The feature to notice on this target is an arginine near the end of a surface helix, with one glutamate a turn back on the same helix and another in the loop just beyond it. A binder landing here has to satisfy both kinds of charge at close quarters, beside a greasy patch formed by the helix and a neighboring strand.

The target is a HIT domain-containing protein from an Actinomycetes bacterium, and the sequence shown may be only one domain of it. The binder is a nanobody. Nothing here was measured: the structures are predicted, and each verdict on binding is computed from how a structure prediction model scored the interface.

Target sequence: MPSEPEDCLFCGLVADGDHVASADGFVAIRDINPLSDTHLLVLPERHVDTFKDIDAFPDEEAGRMLRFVAETARAVGLEDYRVLVNVGAGAGQTIFHLHWHVLGGRVDAGRVATALADVKG

Starting nanobody: QVQLVESGGGLVQAGGSLRLSCGASGTDLSLLTVGWYRQASGKQRELVASITSGGIIYYADSVKGRFTISRDNAKNTVYLQMNSLKPEDTAVYYCKAEEEIRRGFINYWGQGTQVTVSS

The arginine is the target's Arg74, and the two glutamates are Glu71 and Glu79. In the starting model, the binder's CDR2 covers the helix: Ser50 hydrogen-bonds to the backbone of Ala75, Thr52 hydrogen-bonds to Glu71, Ile56 sits against Phe68 and Glu71, and Tyr58 covers Val20, Ala75 and Val76. From CDR3, Glu100 forms a salt bridge with Arg74, Phe105 lies against Arg74, and Asn107 hydrogen-bonds to Glu79. At the edge, framework residues Asp61 and Lys64 pair with the target's Arg30 and Asp18.

### Round 1: Thr33, Gly54, Glu100

Outcome of T33V, G54N and E100L together: predicted to destabilize the complex with the target, so the starting design remained the working design. Thr33 (CDR1) had touched Arg74 lightly, Gly54 (CDR2) had done the same with Glu71, and Glu100 had held its salt bridge to Arg74. With the replacements, the model no longer placed the binder with confidence. Leucine has no charge to offer Arg74, which may be part of the reason, but the three changes can't be separated.

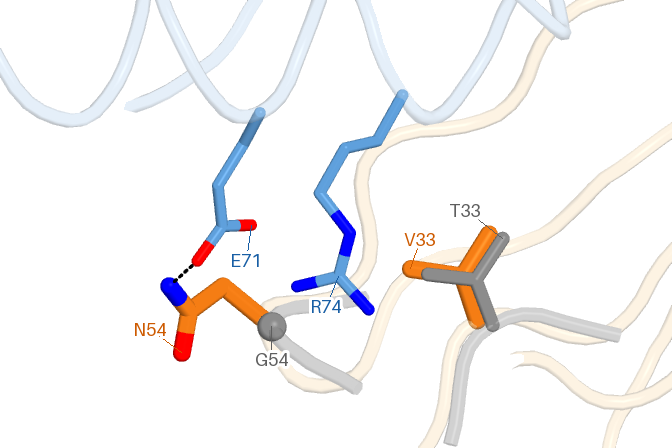
T33V and G54N in close-up, with the old side chains gray, the new ones orange and the target's Glu71 and Arg74 blue. Only one of the repeated predictions is pictured each time, with dashes for its possible hydrogen bonds; the text follows the consensus of the predictions, so the two can differ.

### Round 2: Thr52, Gly54

Of the two, the working design and the variant with T52M and G54A, the better predicted binder was the working design, which was kept. Thr52, in CDR2, had hydrogen-bonded to the target's Glu71 while resting on Arg74 and Ala75. Gly54 made only light contact with Glu71. The variant's placement was uncertain. Methionine is bulkier than threonine and can't replace its hydroxyl, a likely problem beside a glutamate.

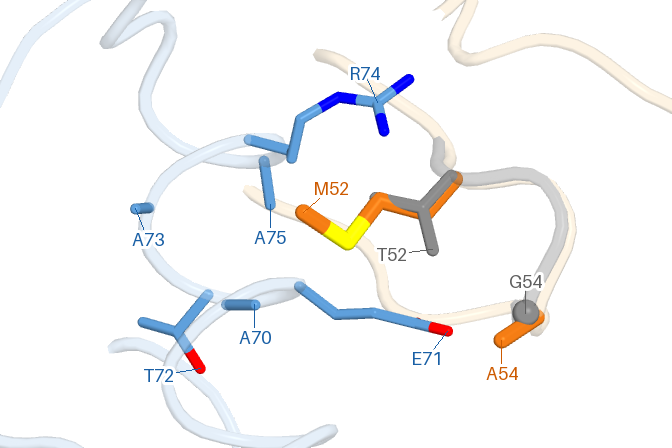
T52M and G54A laid onto the earlier design's pose, near the target's Glu71, Arg74 and Ala75.

### Round 3: Asp28, Ile56, Phe105

The binder with D28T, I56V and F105Y was a stronger predicted hit than the working design, and all three replacements were carried forward. Residue 28, in CDR1, had no steady contact before or after. Val56 kept Ile56's contacts with the target's Phe68 and Glu71. Tyr105, in CDR3, still lay against Arg74 and added a hydrogen bond to it, while the backbone of Gly54 gained one to Glu71. Tyrosine's hydroxyl probably helped, though no variant isolated it.

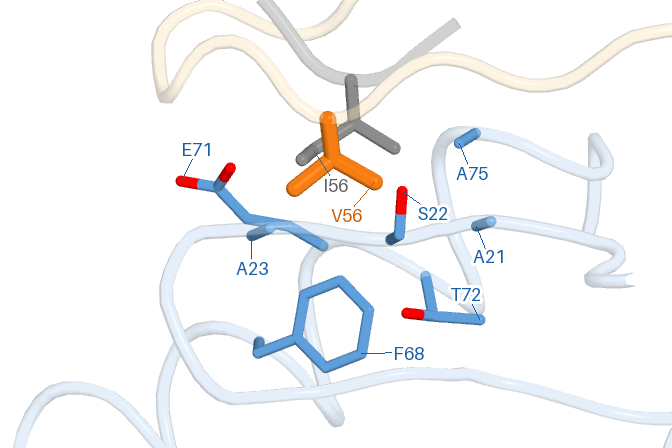
I56V in close-up, beside the target's Phe68, Glu71 and Ala75.

### Round 4: Ser50, Tyr58, Tyr59

Relative to the working design, S50G, Y58H and Y59R together were predicted to weaken the association with the target by a large margin, and none was kept. All three sit in CDR2. Ser50 had hydrogen-bonded to the backbone of the target's Ala75, and Tyr58 had covered Val20, Ala75 and Val76; Tyr59 had no steady contact. No reliable arrangement came back. Glycine has no side chain to make Ser50's bond, and histidine is smaller and more polar than tyrosine against a mostly greasy patch, so either could have contributed.

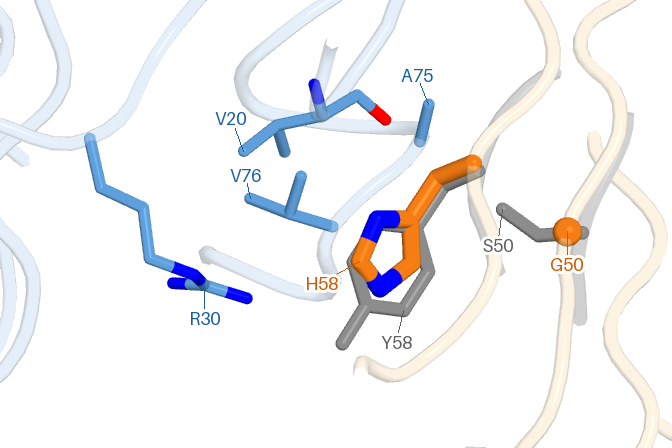
Y58H and S50G in close-up, near the target's Val20, Arg30, Ala75 and Val76.

### Round 5: Thr33, Thr52, Tyr105

Outcome of T33G, T52N and Y105F: a large predicted destabilization of the complex, leaving the working design in place. Thr33 and Tyr105 had both hydrogen-bonded to the target's Arg74, and Thr52 to Glu71. The variant's interface could not be placed confidently. Glycine and phenylalanine both lack the hydroxyl they replaced, which may have cost polar contact with Arg74. Phe105 had been present in the starting design, so it is unlikely to be ruinous by itself.

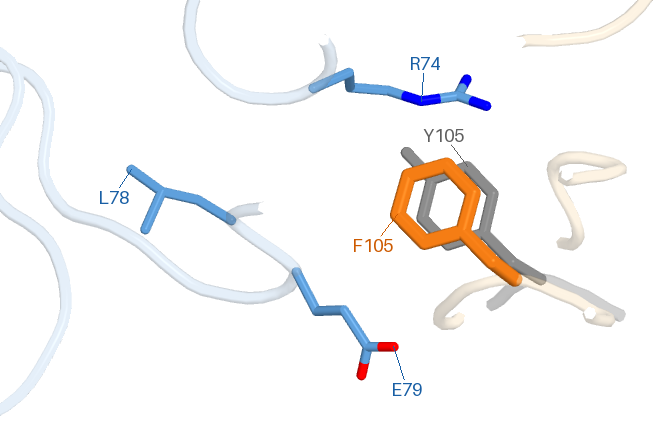
Y105F laid onto the earlier design's pose, near the target's Arg74, Leu78 and Glu79.

### Round 6: Thr52, Val56, Ile57

Of the two, the working design and the variant with T52D, V56A and I57V, the working design was by far the better predicted binder, and it stayed. Thr52 had bonded to the target's Glu71, Val56 had sat against Phe68 and Glu71, and Ile57 had brushed Val20 and Ala21. The new model was unsure of the whole arrangement. Aspartate would bring a negative charge toward Glu71, the likeliest fault, while alanine offers less bulk to Phe68.

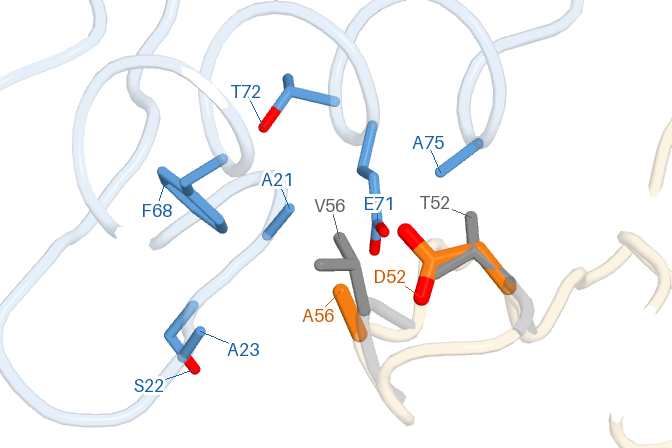
V56A and T52D laid onto the earlier design's pose, near the target's Phe68, Glu71 and Ala75.

### Round 7: Val56, Glu100

The binder with V56L and E100M was a comparable predicted hit to the working design, so neither replacement was adopted. Leu56 reached more of the target than Val56 had, adding Ala21 and Ala75 to Phe68 and Glu71. Met100 gave up the salt bridge to Arg74 and kept only a light touch, and the Gly54 backbone bond to Glu71 disappeared. A greasy gain may have offset a charged loss, but the pair was never split.

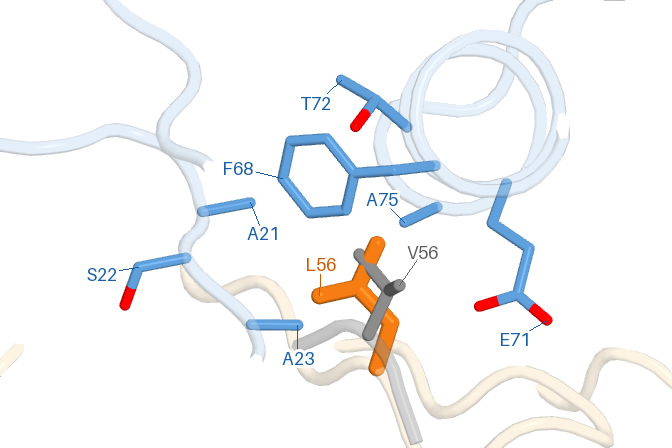
V56L in close-up, beside the target's Ala21, Phe68, Glu71 and Ala75.

### Round 8: Leu32, Ser53, Glu98

Relative to the working design, L32A, S53K and E98Q together were predicted to strengthen the association with the target, and all three were carried forward. Residue 32, in CDR1, had no steady contact either way. Residue 53, in CDR2, touched Glu71 lightly as serine and as lysine. In CDR3, Glu98 had formed a salt bridge with Arg74, whereas Gln98 only grazed Glu79; Tyr105 also lost its packing on Arg74. These contacts don't explain the gain.

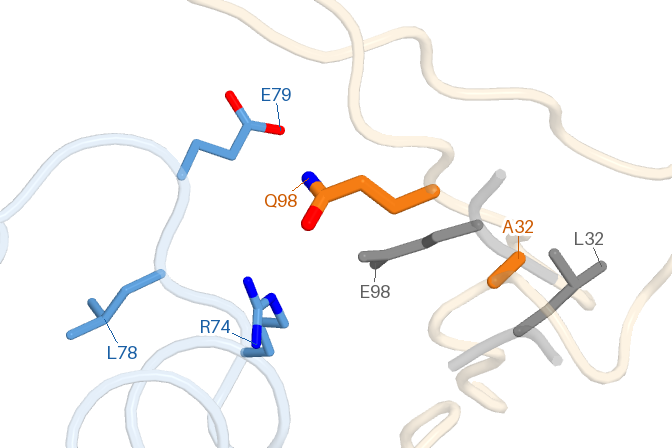
E98Q and L32A in close-up, near the target's Arg74, Leu78 and Glu79.

### Round 9: Thr52, Gly54, Tyr105

Outcome of T52F, G54S and Y105L: a large predicted destabilization of the complex, with nothing carried forward. Thr52 had hydrogen-bonded to the target's Glu71 and rested on Arg74 and Ala75, Gly54 had bonded to Glu71 through its backbone, and Tyr105 had lain against Glu79. Confidence in the placement vanished. Phenylalanine is large and can't make threonine's hydrogen bond, so it is a reasonable suspect.

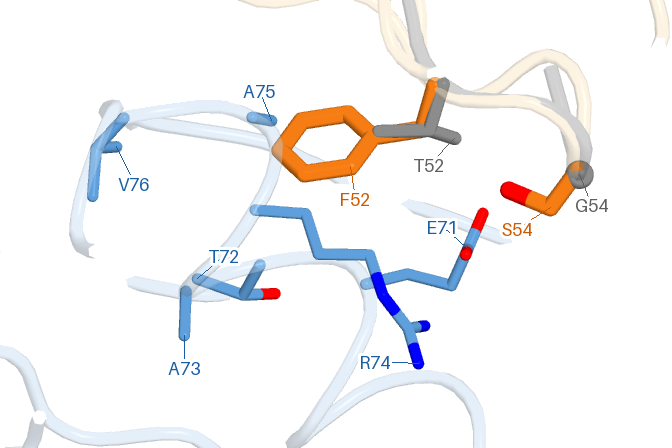
T52F and G54S laid onto the earlier design's pose, near the target's Glu71, Arg74 and Ala75.

### Round 10: Val56, Ile101

Of the two, the working design and the variant with V56L and I101P, the better predicted binder was the variant, which became the new working design. Leu56 again spread across the target's Ala21, Phe68, Glu71 and Ala75, where Val56 had reached only Phe68 and Glu71. Residue 101, in CDR3, had no steady contact before or after. Lys53 now lay near Arg74, a like-charge pairing that shouldn't help. Leucine's extra greasy surface is a plausible reason for the gain, though proline's share is unknown.

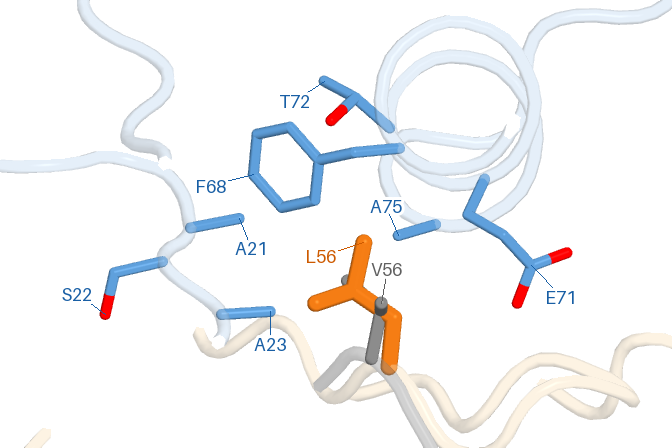
V56L in close-up, beside the target's Ala21, Phe68, Glu71 and Ala75.

### Round 11: Thr52, Glu100

The binder with T52Y and E100D was a far weaker predicted hit than the working design, which stood. Thr52 had bonded to the target's Glu71 and rested on Arg74 and Ala75; Glu100 had both packed against Arg74 and formed a salt bridge with it. Neither set of contacts could be modeled confidently afterward. Tyrosine keeps a hydroxyl but is much larger, and aspartate keeps the charge on a shorter side chain, so size may matter at both positions.

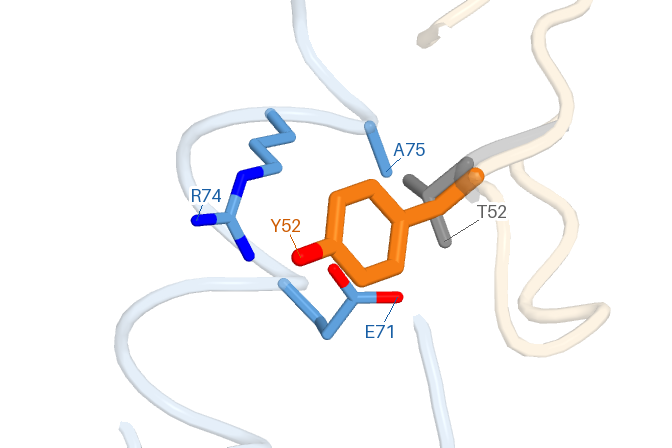
T52Y laid onto the earlier design's pose, near the target's Glu71, Arg74 and Ala75.

### Round 12: Lys53, Gly55

Relative to the working design, K53D with G55N was predicted to weaken the association with the target, and both were dropped. Asp53 exchanged lysine's like-charge proximity to Arg74 for a salt bridge, but it also sat near Glu71, another negative charge. Residue 55 touched Glu71 lightly throughout. Elsewhere, Thr52 lost its packing on Arg74 and Tyr105 its hydrogen bond to Glu79. Repulsion from Glu71 may have outweighed the new salt bridge.

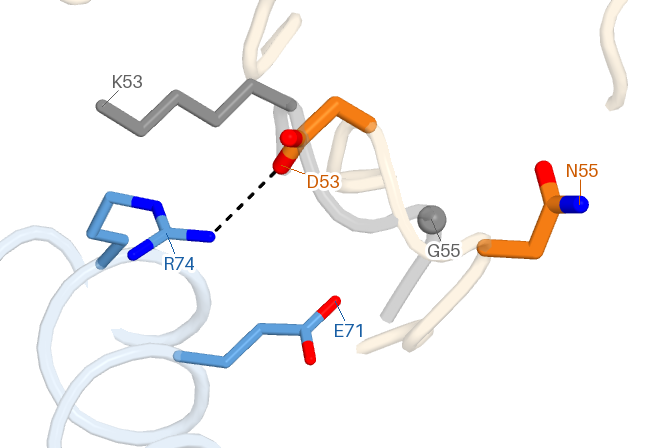
K53D and G55N in close-up, near the target's Glu71 and Arg74.

### Round 13: Gly54, Glu100, Asn107

Outcome of G54T, E100D and N107V: a large predicted destabilization of the complex, so the working design was unchanged. Thr54 still hydrogen-bonded to the target's Glu71. Asp100, however, lost Glu100's contact with Arg74, and Val107 lost Asn107's hydrogen bond to Glu79. Tyr105 also came away from Glu79. Valine's side chain can't hydrogen-bond, which fits the loss at 107, but the damage can't be divided among the three.

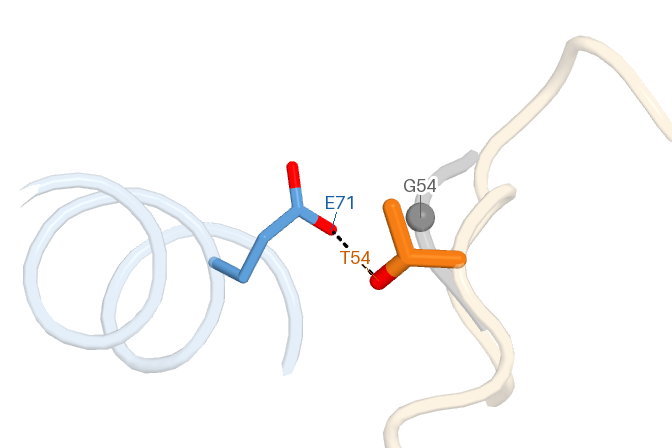
G54T in close-up, beside the target's Glu71.

### Round 14: Ser50, Lys53, Asn107

Of the two, the working design and the variant with S50F, K53H and N107R, the working design was by far the better predicted binder and was retained. Ser50 had bonded to the backbone of the target's Ala75, Lys53 had sat near Arg74, and Asn107 had bonded to Glu79. The model lost its grip on the complex. Phenylalanine is much larger than serine and can't make its hydrogen bond, a likely contributor.

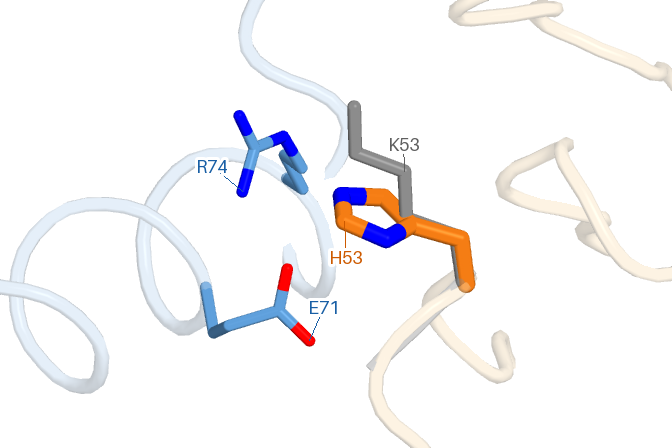
K53H laid onto the earlier design's pose, near the target's Glu71 and Arg74.

### Round 15: Ser50, Gln98, Tyr105

The binder with S50R, Q98M and Y105H was a far weaker predicted hit than the working design, and no replacement was kept. Ser50 had its bond to Ala75's backbone, Gln98 grazed the target's Leu78 and Glu79, and Tyr105 bonded to Glu79 while packing on it and Asp80. No dependable placement emerged. Arginine is far bulkier than serine, which probably suits this close contact poorly.

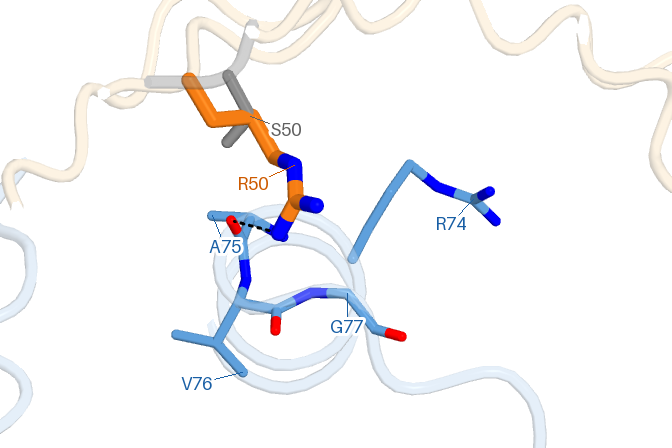
S50R in close-up, near the target's Arg74, Ala75, Val76 and Gly77.

### Round 16: Ser50, Thr52, Lys96

Relative to the working design, S50R, T52V and K96Y were predicted to weaken the association with the target greatly, and all were rejected. Ser50 had bonded to Ala75's backbone and Thr52 to the target's Glu71, while Lys96, in CDR3, lightly touched Gly77 and Glu79. The predicted interface became unreliable. Valine is close to threonine in size but lacks the hydroxyl, so losing the bond to Glu71 may have hurt.

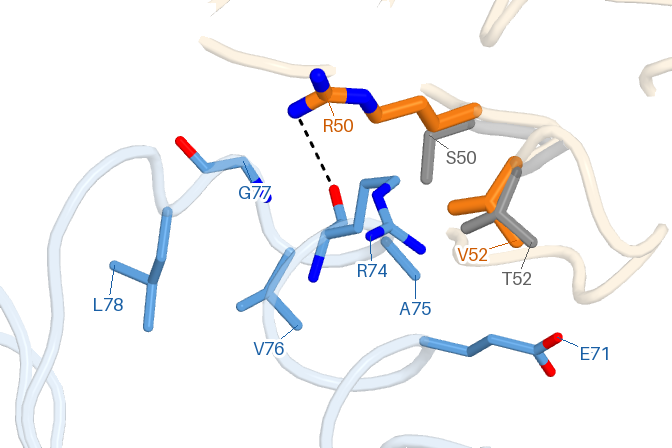
T52V and S50R in close-up, near the target's Glu71, Arg74, Ala75 and Val76.

### Round 17: Thr33, Lys96, Asn107

Outcome of T33N, K96S and N107D: a large predicted destabilization of the complex, and the working design carried on. Thr33's packing on the target's Arg74 shrank to a light touch with asparagine, and Ser96 lost Lys96's slight contact with Gly77 and Glu79. Asp107 replaced a hydrogen bond to Glu79 with a like-charge clash, the clearest likely fault. Tyr105's bond to Glu79 and Lys64's to the backbone of His19 went too.

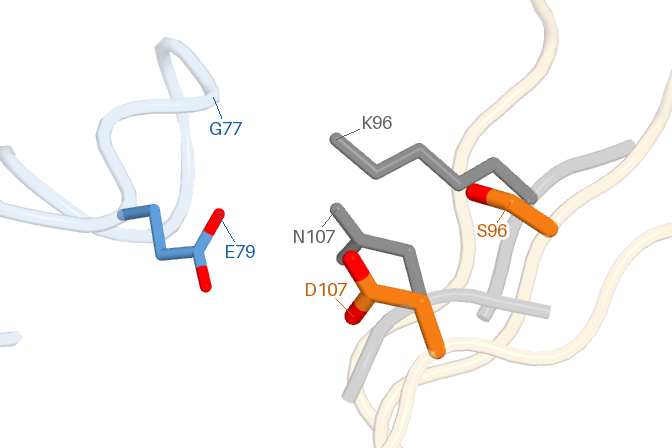
N107D and K96S in close-up, near the target's Gly77 and Glu79.

### Round 18: Thr33, Gly54, Glu100

Of the two, the working design and the variant with T33N, G54S and E100W, the working design was by far the better predicted binder. Asn33 still packed on the target's Arg74, and Ser54 still hydrogen-bonded to Glu71. Trp100 also packed on Arg74 but lost Glu100's salt bridge, and Thr52 no longer rested on that arginine. Tryptophan's missing negative charge may explain part of the drop.

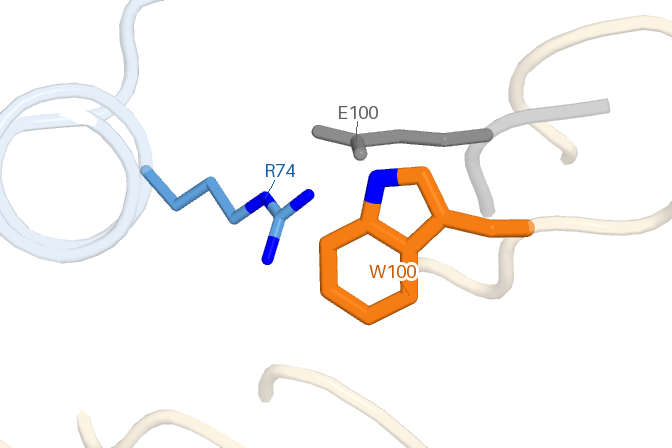
E100W in close-up, beside the target's Arg74.

### Where the design ended up

The best design was the one from round 10, predicted to bind far better than the start. It carries D28T, L32A, S53K, I56L, E98Q, I101P and F105Y.

Final nanobody: QVQLVESGGGLVQAGGSLRLSCGASGTTLSLATVGWYRQASGKQRELVASITKGGLIYYADSVKGRFTISRDNAKNTVYLQMNSLKPEDTAVYYCKAQEEPRRGYINYWGQGTQVTVSS

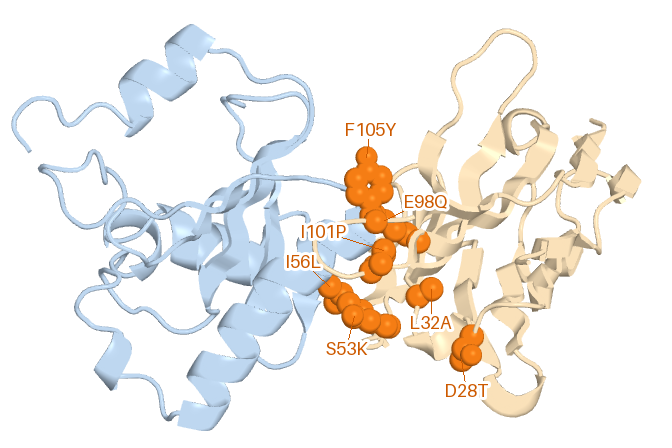
The whole final complex, with the target pale blue, the binder pale orange and the side chains that differ from the start shown as orange spheres.

### What this target wants from a binder

The predictions favor a compact, polar CDR2 against the helix. Position 50 wants a small side chain that can hydrogen-bond to Ala75's backbone; glycine, phenylalanine and arginine all came with large losses. Position 52 wants threonine's combination of small size and a hydroxyl for Glu71, since none of six alternatives held up. Glycine is the safest choice at 54. Position 56 wants a greasy side chain, with leucine reaching furthest, and Tyr58 looks worth keeping over the patch around Val76.

For Arg74, glutamate at 100 is the favored partner. Aspartate, leucine and tryptophan all appeared in losing sets, although methionine broke even alongside V56L. Thr33 supports the same arginine and never improved when changed. Near Glu79, the predictions favor tyrosine at 105 and a neutral hydrogen-bonding asparagine at 107. Avoid placing new negative charge beside Glu71 or Glu79, or bulk at 50 and 52. Nearly all of these replacements were tested in groups, so treat each lesson as a strong hint about its position, not a proven single effect.